The target was a P27 family phage terminase small subunit from Ezakiella coagulans, or possibly one domain of it. The site was a mostly helical surface, rich in charged and polar side chains with a few hydrophobic ones among them.

Target sequence: MGYKLTKDEVQKQKQLKEDLTNELISQGKDKSYYFDLVNQYCEMFAICRALIADIKERGVSIAWANGEKQKGYKKNDSIAEFNKTNMQMLKILNELGLRGANIEVDNKNEVGSLL

The binder was a 126-residue nanobody, starting from this sequence: QVQLVESGGGPVEAGGSLRLSCAASGRTEDIDLMAWFRQAPGKEREFLSVLILSSGRTSIADSVKGRFTMSRDPAKITVYLQMNGLKPEDTAVYYCAAIDLSIDFDPLDESSYADWGQGTQVTVSS

Modelled complex:
Amino acid sequence: MGYKLTKDEVQKQKQLKEDLTNELISQGKDKSYYFDLVNQYCEMFAICRALIADIKERGVSIAWANGEKQKGYKKNDSIAEFNKTNMQMLKILNELGLRGANIEVDNKNEVGSLL
Amino acid sequence: QVQLVESGGGPVEAGGSLRLSCAASGRTEDIDLMAWFRQAPGKEREFLSVLILSSGRTSIADSVKGRFTMSRDPAKITVYLQMNGLKPEDTAVYYCAAIDLSIDFDPLDESSYADWGQGTQVTVSS
């Protein structure tokens, strides 16, 4: 029972895939290696959505207890995993030679605006 | 179901030209890419060209670049393959295929395509 993308998120994922595919063809990078990277990028988009959903549900700090006398708060692990996943998405864009292109779509801004 | 119907094949003399058409019908709202493949006798199916319907951008296989071009009718889900300078080795069954971008894909790989036409024969005589 994992997180399911919303209808809008499915459409956004499809649009990202189309935009990246168009750019690869326009640059003459229409090779299977690059299309595999596009597939990986779009899967990581879905992972980021799931991590954001967990953060929204459980919050950024999660109550922790070890018996009655040890209580506190710890960071939601999804925050660190989101940062790692987002960083890997940026590395994929760089590997495609598309970082800074019109397709960047401000992945950081879009993800940040949901947090 | 998506139905793809190829037409325009037939016999042609070496050096000649043919224009193949592929019309899509049925549930076409999910089609994002259309492609041409061919299969010569005794050979595996070969990628020729792919077109992104939304942009009209195309990719052409190196083996036919400069001789073949792919295009679309912007008013309907129909794509074309213009084949010039035909050679006897171009003799094959030519297939139209379609895929949506909602699945894991490699537009160069035939296994990525869910919908296929029945094919049209092109025979190039020497």
């Amino acid at each position: 029972m994992g997180y399911k993308l919303t209808k809008d998120e499915v459409q956004k994922q499809k649009q990202l895939k189309e935009d990246l595919t168009n750019e690869l063809i326009s640059q003459g990078k229409d090779k299977s290696y690059y299309f595999d990277l596009v597939n990986q990028y779009c899967e990581m988009f879905a992972i980021c959505r799931a991590l954001i959903a967990d953060i929204k549900e459980r919050g950024v700090s999660i109550a922790w207890a070890n018996g009655e006398k040890q209580k506190g708060y710890k960071k939601n692990d999804s925050i660190a995993e989101f940062n790692k996943t987002n960083m890997q998405m940026l590395k994929i864009l760089n590997e495609l030679g598309l970082r800074g292109a019109n397709i960047e779509v401000d992945n950081k801004n879009e993800v940040g605006s949901l947090l | 179901q998506v139905q793809l119907v190829e037409s325009g094949g037939g016999p042609v003399e070496a050096g000649g030209s043919l224009r193949l058409s592929c019309a899509a019908s049925g549930r076409t709202e999910d089609i994002d890419l259309m492609a041409w493949f061919r299969q010569a006798p005794g050979k595996e199916r070969e990628f020729l060209s792919v077109l992104i319907l939304s942009s009209g951008r195309t990719s052409i296989a190196d083996s036919v670049k400069g001789r073949f071009t792919m295009s679309r009718d912007p008013a309907k889900i129909t794509v074309y393959l213009q084949m010039n300078g035909l050679k006897p080795e171009d003799t094959a069954v030519y297939y139209c295929a379609a895929i949506d971008l909602s699945i894991d894909f490699d537009p160069l790989d035939e296994s990525s395509y869910a919908d296929w036409g029945q094919g049209t024969q092109v025979t190039v005589s020497s």

Every structure and binding outcome described here was computed, and none was measured. Residues are numbered sequentially along each chain, without an antibody scheme. A script made each candidate by mutating the incumbent, the best design up to that point.

In the starting model, the binder's CDR2 lay along target residues Glu18 to Asp30, with its Ile52 against Thr21, Asn22 and Ile25. CDR3 reached from target Lys17 across to Lys31, Ser32, Phe35 and Asn39. In CDR1, Asp32 formed a salt bridge with target Lys14.

The first candidate combined serine 54 to asparagine, arginine 57 to phenylalanine and leucine 108 to asparagine, and yielded a far looser predicted binder. In CDR2, Ser54 had hydrogen-bonded to target Glu18 and Arg57 had rested against Asn22 and Ser26, while Leu108 in CDR3 had leaned on target Lys31. The mutant could not be placed reliably, so no single mutation could be blamed.

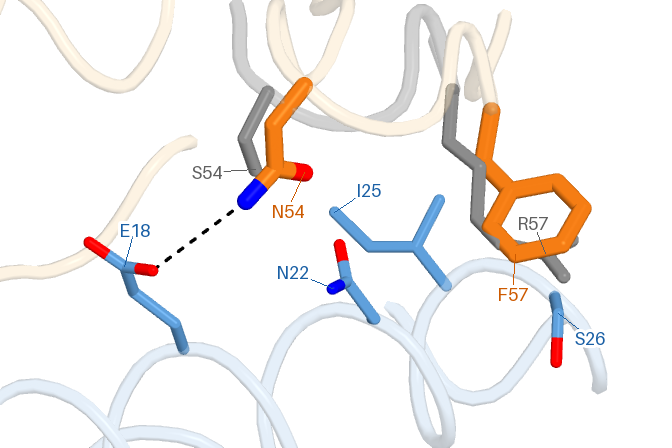
Arginine 57 to phenylalanine and serine 54 to asparagine, with old side chains in gray, new ones in orange, and target Glu18, Asn22, Ile25 and Ser26 in blue. Throughout, dashed lines are the polar contacts of just the one model drawn; only those that persist from model to model count as bonds in the text.

When threonine 58 to phenylalanine, serine 59 to asparagine and leucine 101 to isoleucine were introduced, predicted binding weakened. Position 58 only grazed target Ile25 either way, and Ile101 in CDR3 kept the leucine's contacts with target Lys17 and Glu18. Asn59 in CDR2 stayed against target Asp30 but lacked the serine's hydrogen bond. Elsewhere, binder Asp104 lost its hydrogen bond to Asn39 and came near the target's similarly charged Glu43. These polar changes may have accounted for the decline.

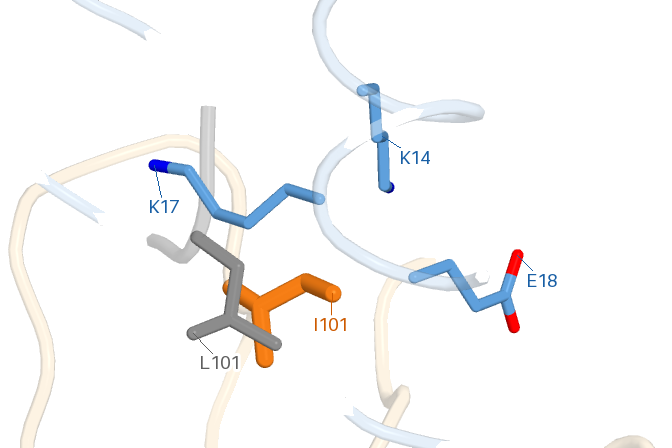
Leucine 101 to isoleucine, beside target Lys14, Lys17 and Glu18.

The aspartate 104 to tyrosine variant was predicted to bind about as tightly as the incumbent. This CDR3 residue still lay against target Asn39, but its hydrogen bond moved from Asn39 to Asp36, and binder Phe105 gained packing against Asn39. It looked like an even trade, and the mutation was not kept.

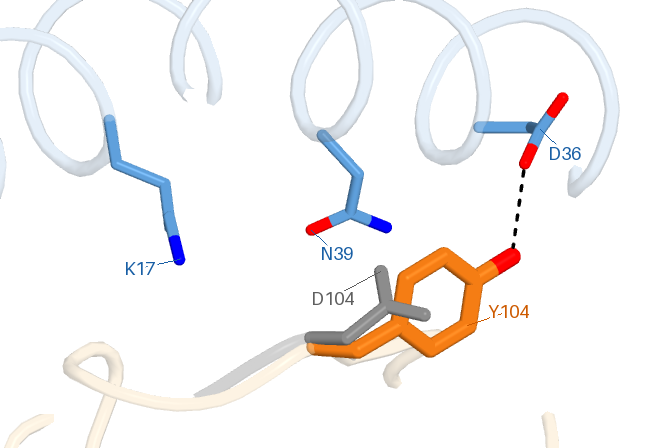
Aspartate 104 to tyrosine, with target Lys17, Asp36 and Asn39.

The candidate carrying serine 55 to asparagine, arginine 57 to lysine and serine 59 to proline, all in CDR2, bound worse in the prediction. The serines' hydrogen bonds to target Asn22 and Asp30 disappeared, and Lys57 touched Asn22 without reaching Ser26. The nanobody shifted, putting Pro59 against target Asn22 and Ile25 and drawing its Ile52 off Thr21 and Ile25. The original residues may together have held this loop in register.

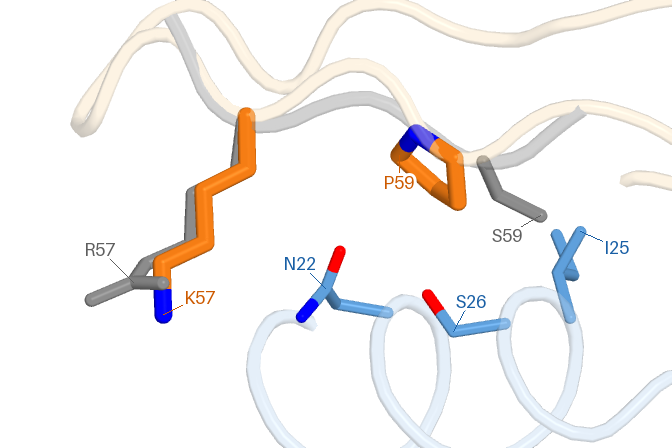
Serine 59 to proline and arginine 57 to lysine near target Asn22, Ile25 and Ser26, with the old binder superposed on the new pose.

Leucine 108 to serine, applied alone, yielded a looser predicted binder. The leucine had rested on target Lys31, and with serine there was no dependable binding arrangement. Lysine has a hydrocarbon stem that a leucine can cover and a small polar serine cannot, although the leucine might also have supported the shape of CDR3.

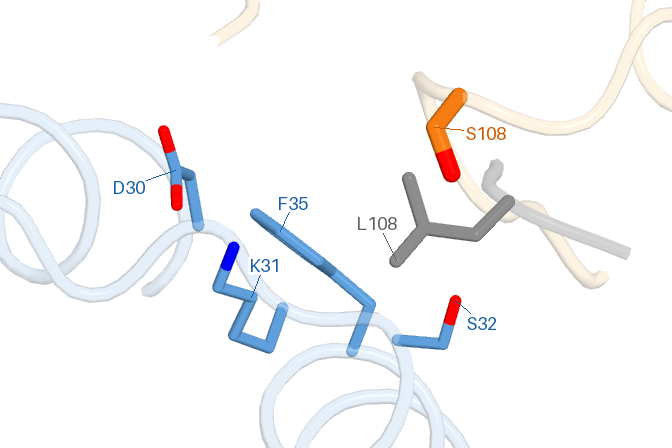
Leucine 108 to serine, beside target Asp30, Lys31, Ser32 and Phe35.

With aspartate 32 to threonine, isoleucine 52 to tyrosine and aspartate 104 to proline introduced, computed binding weakened sharply, and no trustworthy complex emerged. Threonine removed the charge that had paired with target Lys14. Tyrosine put a large ring where isoleucine had fitted against target Thr21, Asn22 and Ile25, and proline constrained the backbone facing Asn39. Any of these could have hurt.

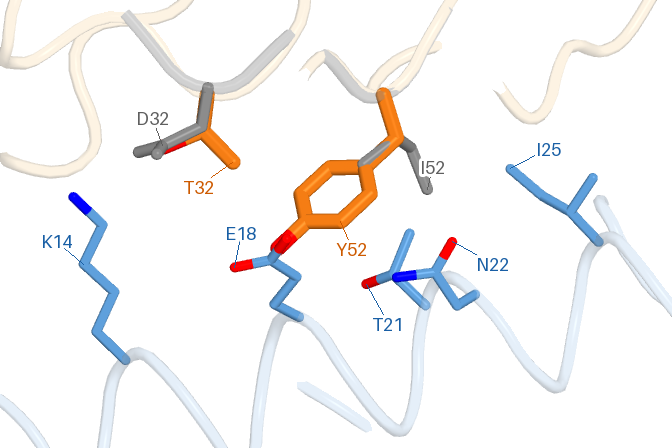
Isoleucine 52 to tyrosine and aspartate 32 to threonine, superposed on the earlier design's pose, with target Lys14, Glu18, Thr21, Asn22 and Ile25.

The variant with arginine 57 to threonine and proline 107 to leucine was expected to bind about as tightly as the incumbent. Thr57 hydrogen-bonded to target Asn22 and touched Ile25 and Ser26, while Leu107 in CDR3 took over the proline's contact with target Phe35. Binder Phe105 gained packing against Val38 and Asn39, but Ile52 lost touch with target Thr21 and Asp104 lost its hydrogen bond to Asn39. Gains and losses may have cancelled, and the candidate was set aside.

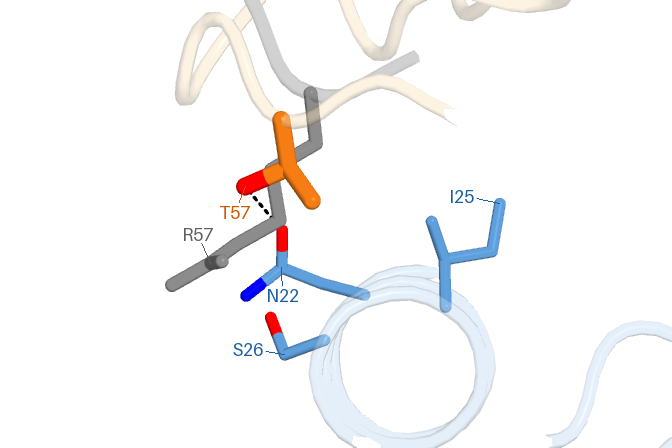
Arginine 57 to threonine, with target Asn22, Ile25 and Ser26.

The candidate with isoleucine 52 to histidine, aspartate 104 to glutamine and phenylalanine 105 to serine was predicted to bind far worse. Phe105 in CDR3 had spanned target Lys17, Thr21 and Phe35, next to the patch covered by binder Ile52. Making both hydrophobic residues more polar plausibly stripped out the core of the interface, but there was no reliable model of the mutant complex to confirm this.

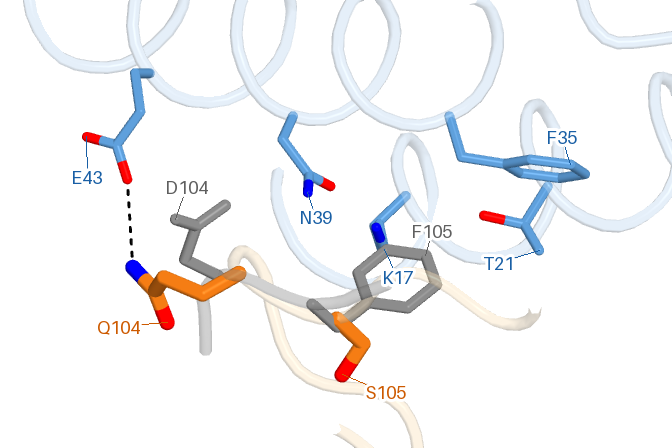
Phenylalanine 105 to serine and aspartate 104 to glutamine, with target Lys17, Thr21, Phe35, Asn39 and Glu43.

Serine 54 to arginine, leucine 101 to glutamate and phenylalanine 105 to glutamine together yielded a much looser predicted binder, whose position on the target was uncertain. The aromatic ring at 105 was again gone, an acid replaced the leucine next to target Glu18, and a long arginine replaced Glu18's small hydrogen-bonding partner. Their effects could not be separated.

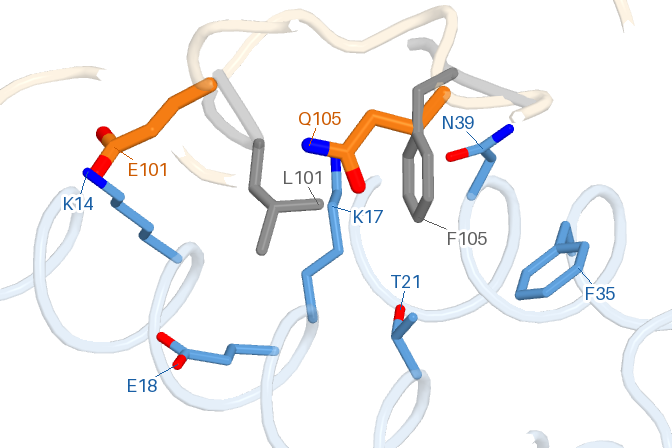
Phenylalanine 105 to glutamine and leucine 101 to glutamate, superposed on the earlier design's pose, with target Lys14, Lys17, Glu18, Thr21, Phe35 and Asn39.

When aspartate 104 to asparagine was introduced, modelled binding stayed about the same. The neutral amide still touched target Asn39 but no longer hydrogen-bonded to it. Together with the tyrosine result, this suggested that neither that bond nor the negative charge mattered much. The starting design remained the incumbent.

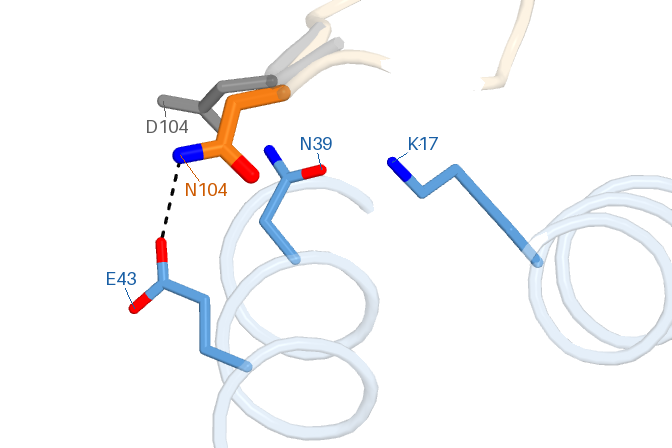
Aspartate 104 to asparagine, beside target Lys17, Asn39 and Glu43.

The variant with isoleucine 103 to arginine and proline 107 to leucine, both in CDR3, was predicted to bind more tightly than the incumbent. Arg103 kept the backbone hydrogen bond to target Lys17, and Leu107 sat on Phe35 as the proline had. Binder Phe105 again gained packing against Val38 and Asn39, while Asp104 gave up its hydrogen bond.

Both Leu107 candidates showed this rearrangement, so the leucine probably caused it. The better outcome this time could have come from adding Arg103 or from retaining Arg57, and the contacts did not settle which. Both mutations were carried forward.

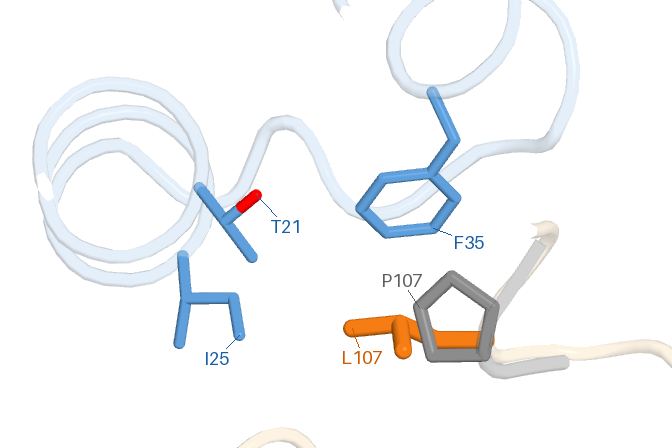
Proline 107 to leucine, with target Thr21, Ile25 and Phe35.

The serine 55 to tyrosine variant of that new incumbent bound better in the prediction. Serine had hydrogen-bonded to target Asn22, whereas tyrosine lay against both Asp19 and Asn22 and hydrogen-bonded to Asp19. Binder Arg57 also reached Ile25, although Ser59 and Leu108 lost their packing against target Asp30 and Lys31, respectively. A ring that covered more helix while still offering a hydroxyl apparently suited this polar surface, and the mutation was kept.

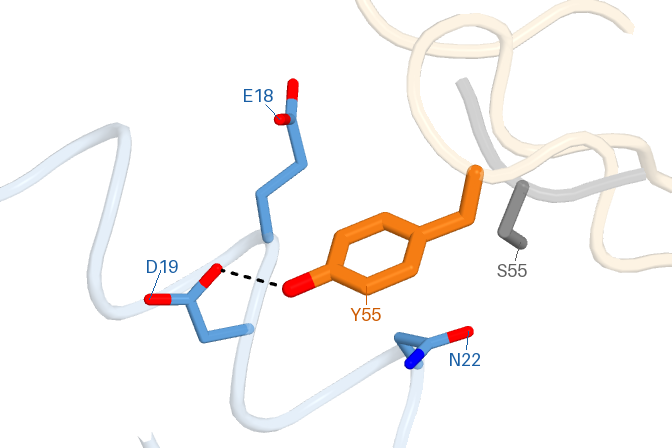
Serine 55 to tyrosine, beside target Glu18, Asp19 and Asn22.

Leucine 101 to glutamate, applied alone, yielded a far looser predicted binder. The leucine had lain against target Lys17 and Glu18, with a backbone hydrogen bond to Lys17, but the glutamate made no consistent contact. The nanobody moved, and its Phe105 lost the packing against Val38 and Asn39. An acid near a lysine can look attractive, yet the loss of hydrophobic cover and repulsion from Glu18 probably counted for more. Leu101 stayed.

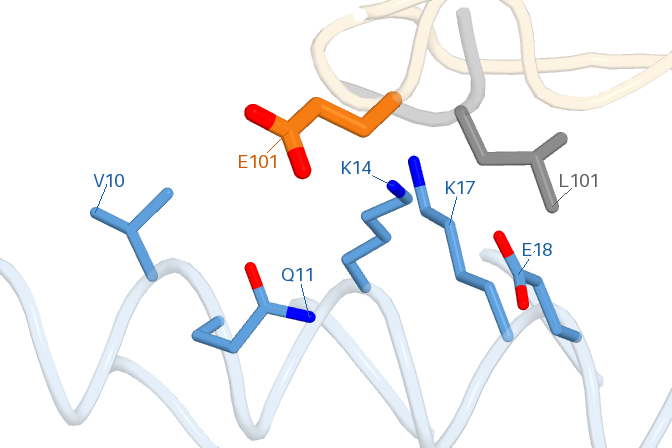
Leucine 101 to glutamate, with target Val10, Gln11, Lys14, Lys17 and Glu18.

With serine 54 to asparagine and serine 102 to aspartate introduced, predicted binding was essentially unchanged. Asn54 preserved the hydrogen bond to target Glu18. Position 102 in CDR3 only brushed target Lys14 and Lys17 before and after, so the new charge gained no salt bridge. The incumbent stood.

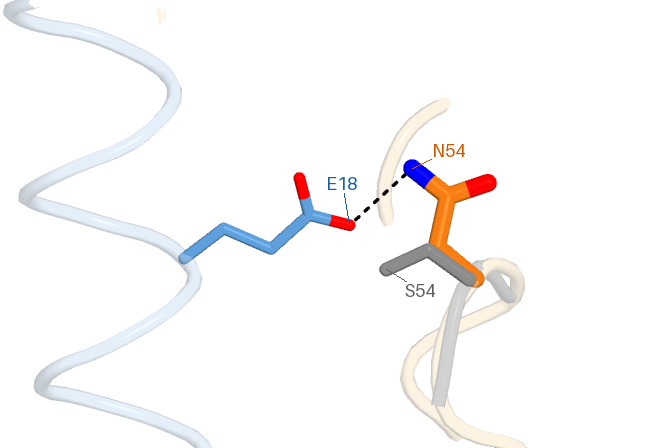
Serine 54 to asparagine, beside target Glu18.

The variant with leucine 33 to alanine, isoleucine 52 to leucine and serine 54 to asparagine was computed to bind more tightly than the incumbent. Position 33 in CDR1 made no lasting target contact in either form, Leu52 covered the same Thr21, Asn22 and Ile25 patch, and Asn54 kept the bond to Glu18. The visible changes were nearby: binder Tyr55 traded its packing against Asp19 for added hydrogen bonds to Gln15 and the Asp19 backbone, and Ser59 settled back against target Asp30.

Since Asn54 had just appeared in a neutral candidate, a subtle reseating of CDR2 by Ala33 or Leu52 was plausible, though none of the mutations was tested alone. All three were kept.

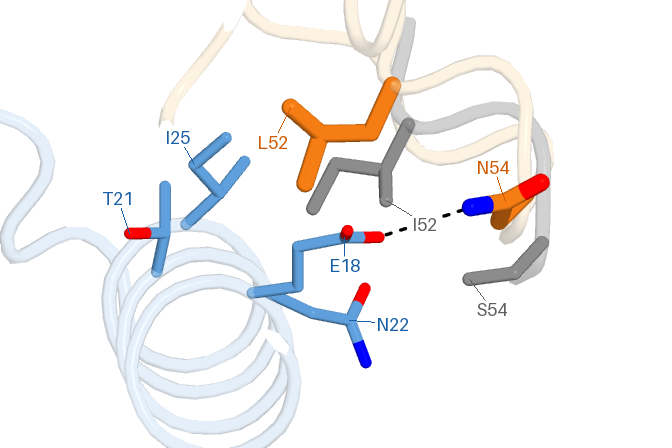
Isoleucine 52 to leucine and serine 54 to asparagine, with target Glu18, Thr21, Asn22 and Ile25.

That candidate was the best overall, with a confidently modelled interface and far better predicted binding than the starting nanobody. Its new residues were Ala33, Leu52, Asn54, Tyr55, Arg103 and Leu107.

Final sequence: QVQLVESGGGPVEAGGSLRLSCAASGRTEDIDAMAWFRQAPGKEREFLSVLLLNYGRTSIADSVKGRFTMSRDPAKITVYLQMNGLKPEDTAVYYCAAIDLSRDFDLLDESSYADWGQGTQVTVSS

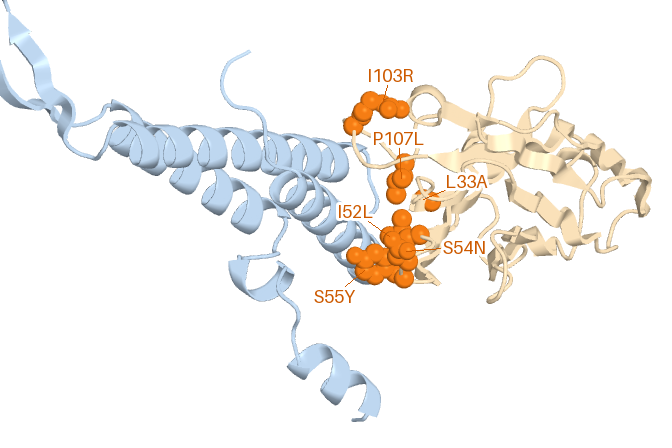
The whole final complex, with the target in pale blue, the binder in pale orange and the side chains that differ from the start as orange spheres.

Against this target, the predictions favored a hydrophobic center surrounded by hydrogen bonds. The center comprised an aliphatic side chain at binder position 52 over target Thr21, Asn22 and Ile25, a phenylalanine at 105 spanning Lys17, Thr21, Phe35, Val38 and Asn39, and a nonpolar residue at 107, leucine in the best design, against Phe35. Leucines at 101 and 108 were worth retaining, since glutamate at the first or serine at the second was enough to weaken predicted binding.

Around that center, the models favored tyrosine at binder position 55 for target Gln15, Asp19 and Asn22, serine or asparagine at 54 for Glu18, and serine at 59 for Asp30. The best design also kept Arg57 against target Asn22, Ile25 and Ser26, bonded its Asp106 to Ser32, and paired its Asp32 and Asp100 with Lys14. Position 104 tolerated aspartate, asparagine or tyrosine. The predictions argued most directly against an acid at 101 and a small polar residue at 108. With less certainty, because the mutations came in groups, they also argued against a ring at 52, a proline at 59 and a polar replacement for Phe105.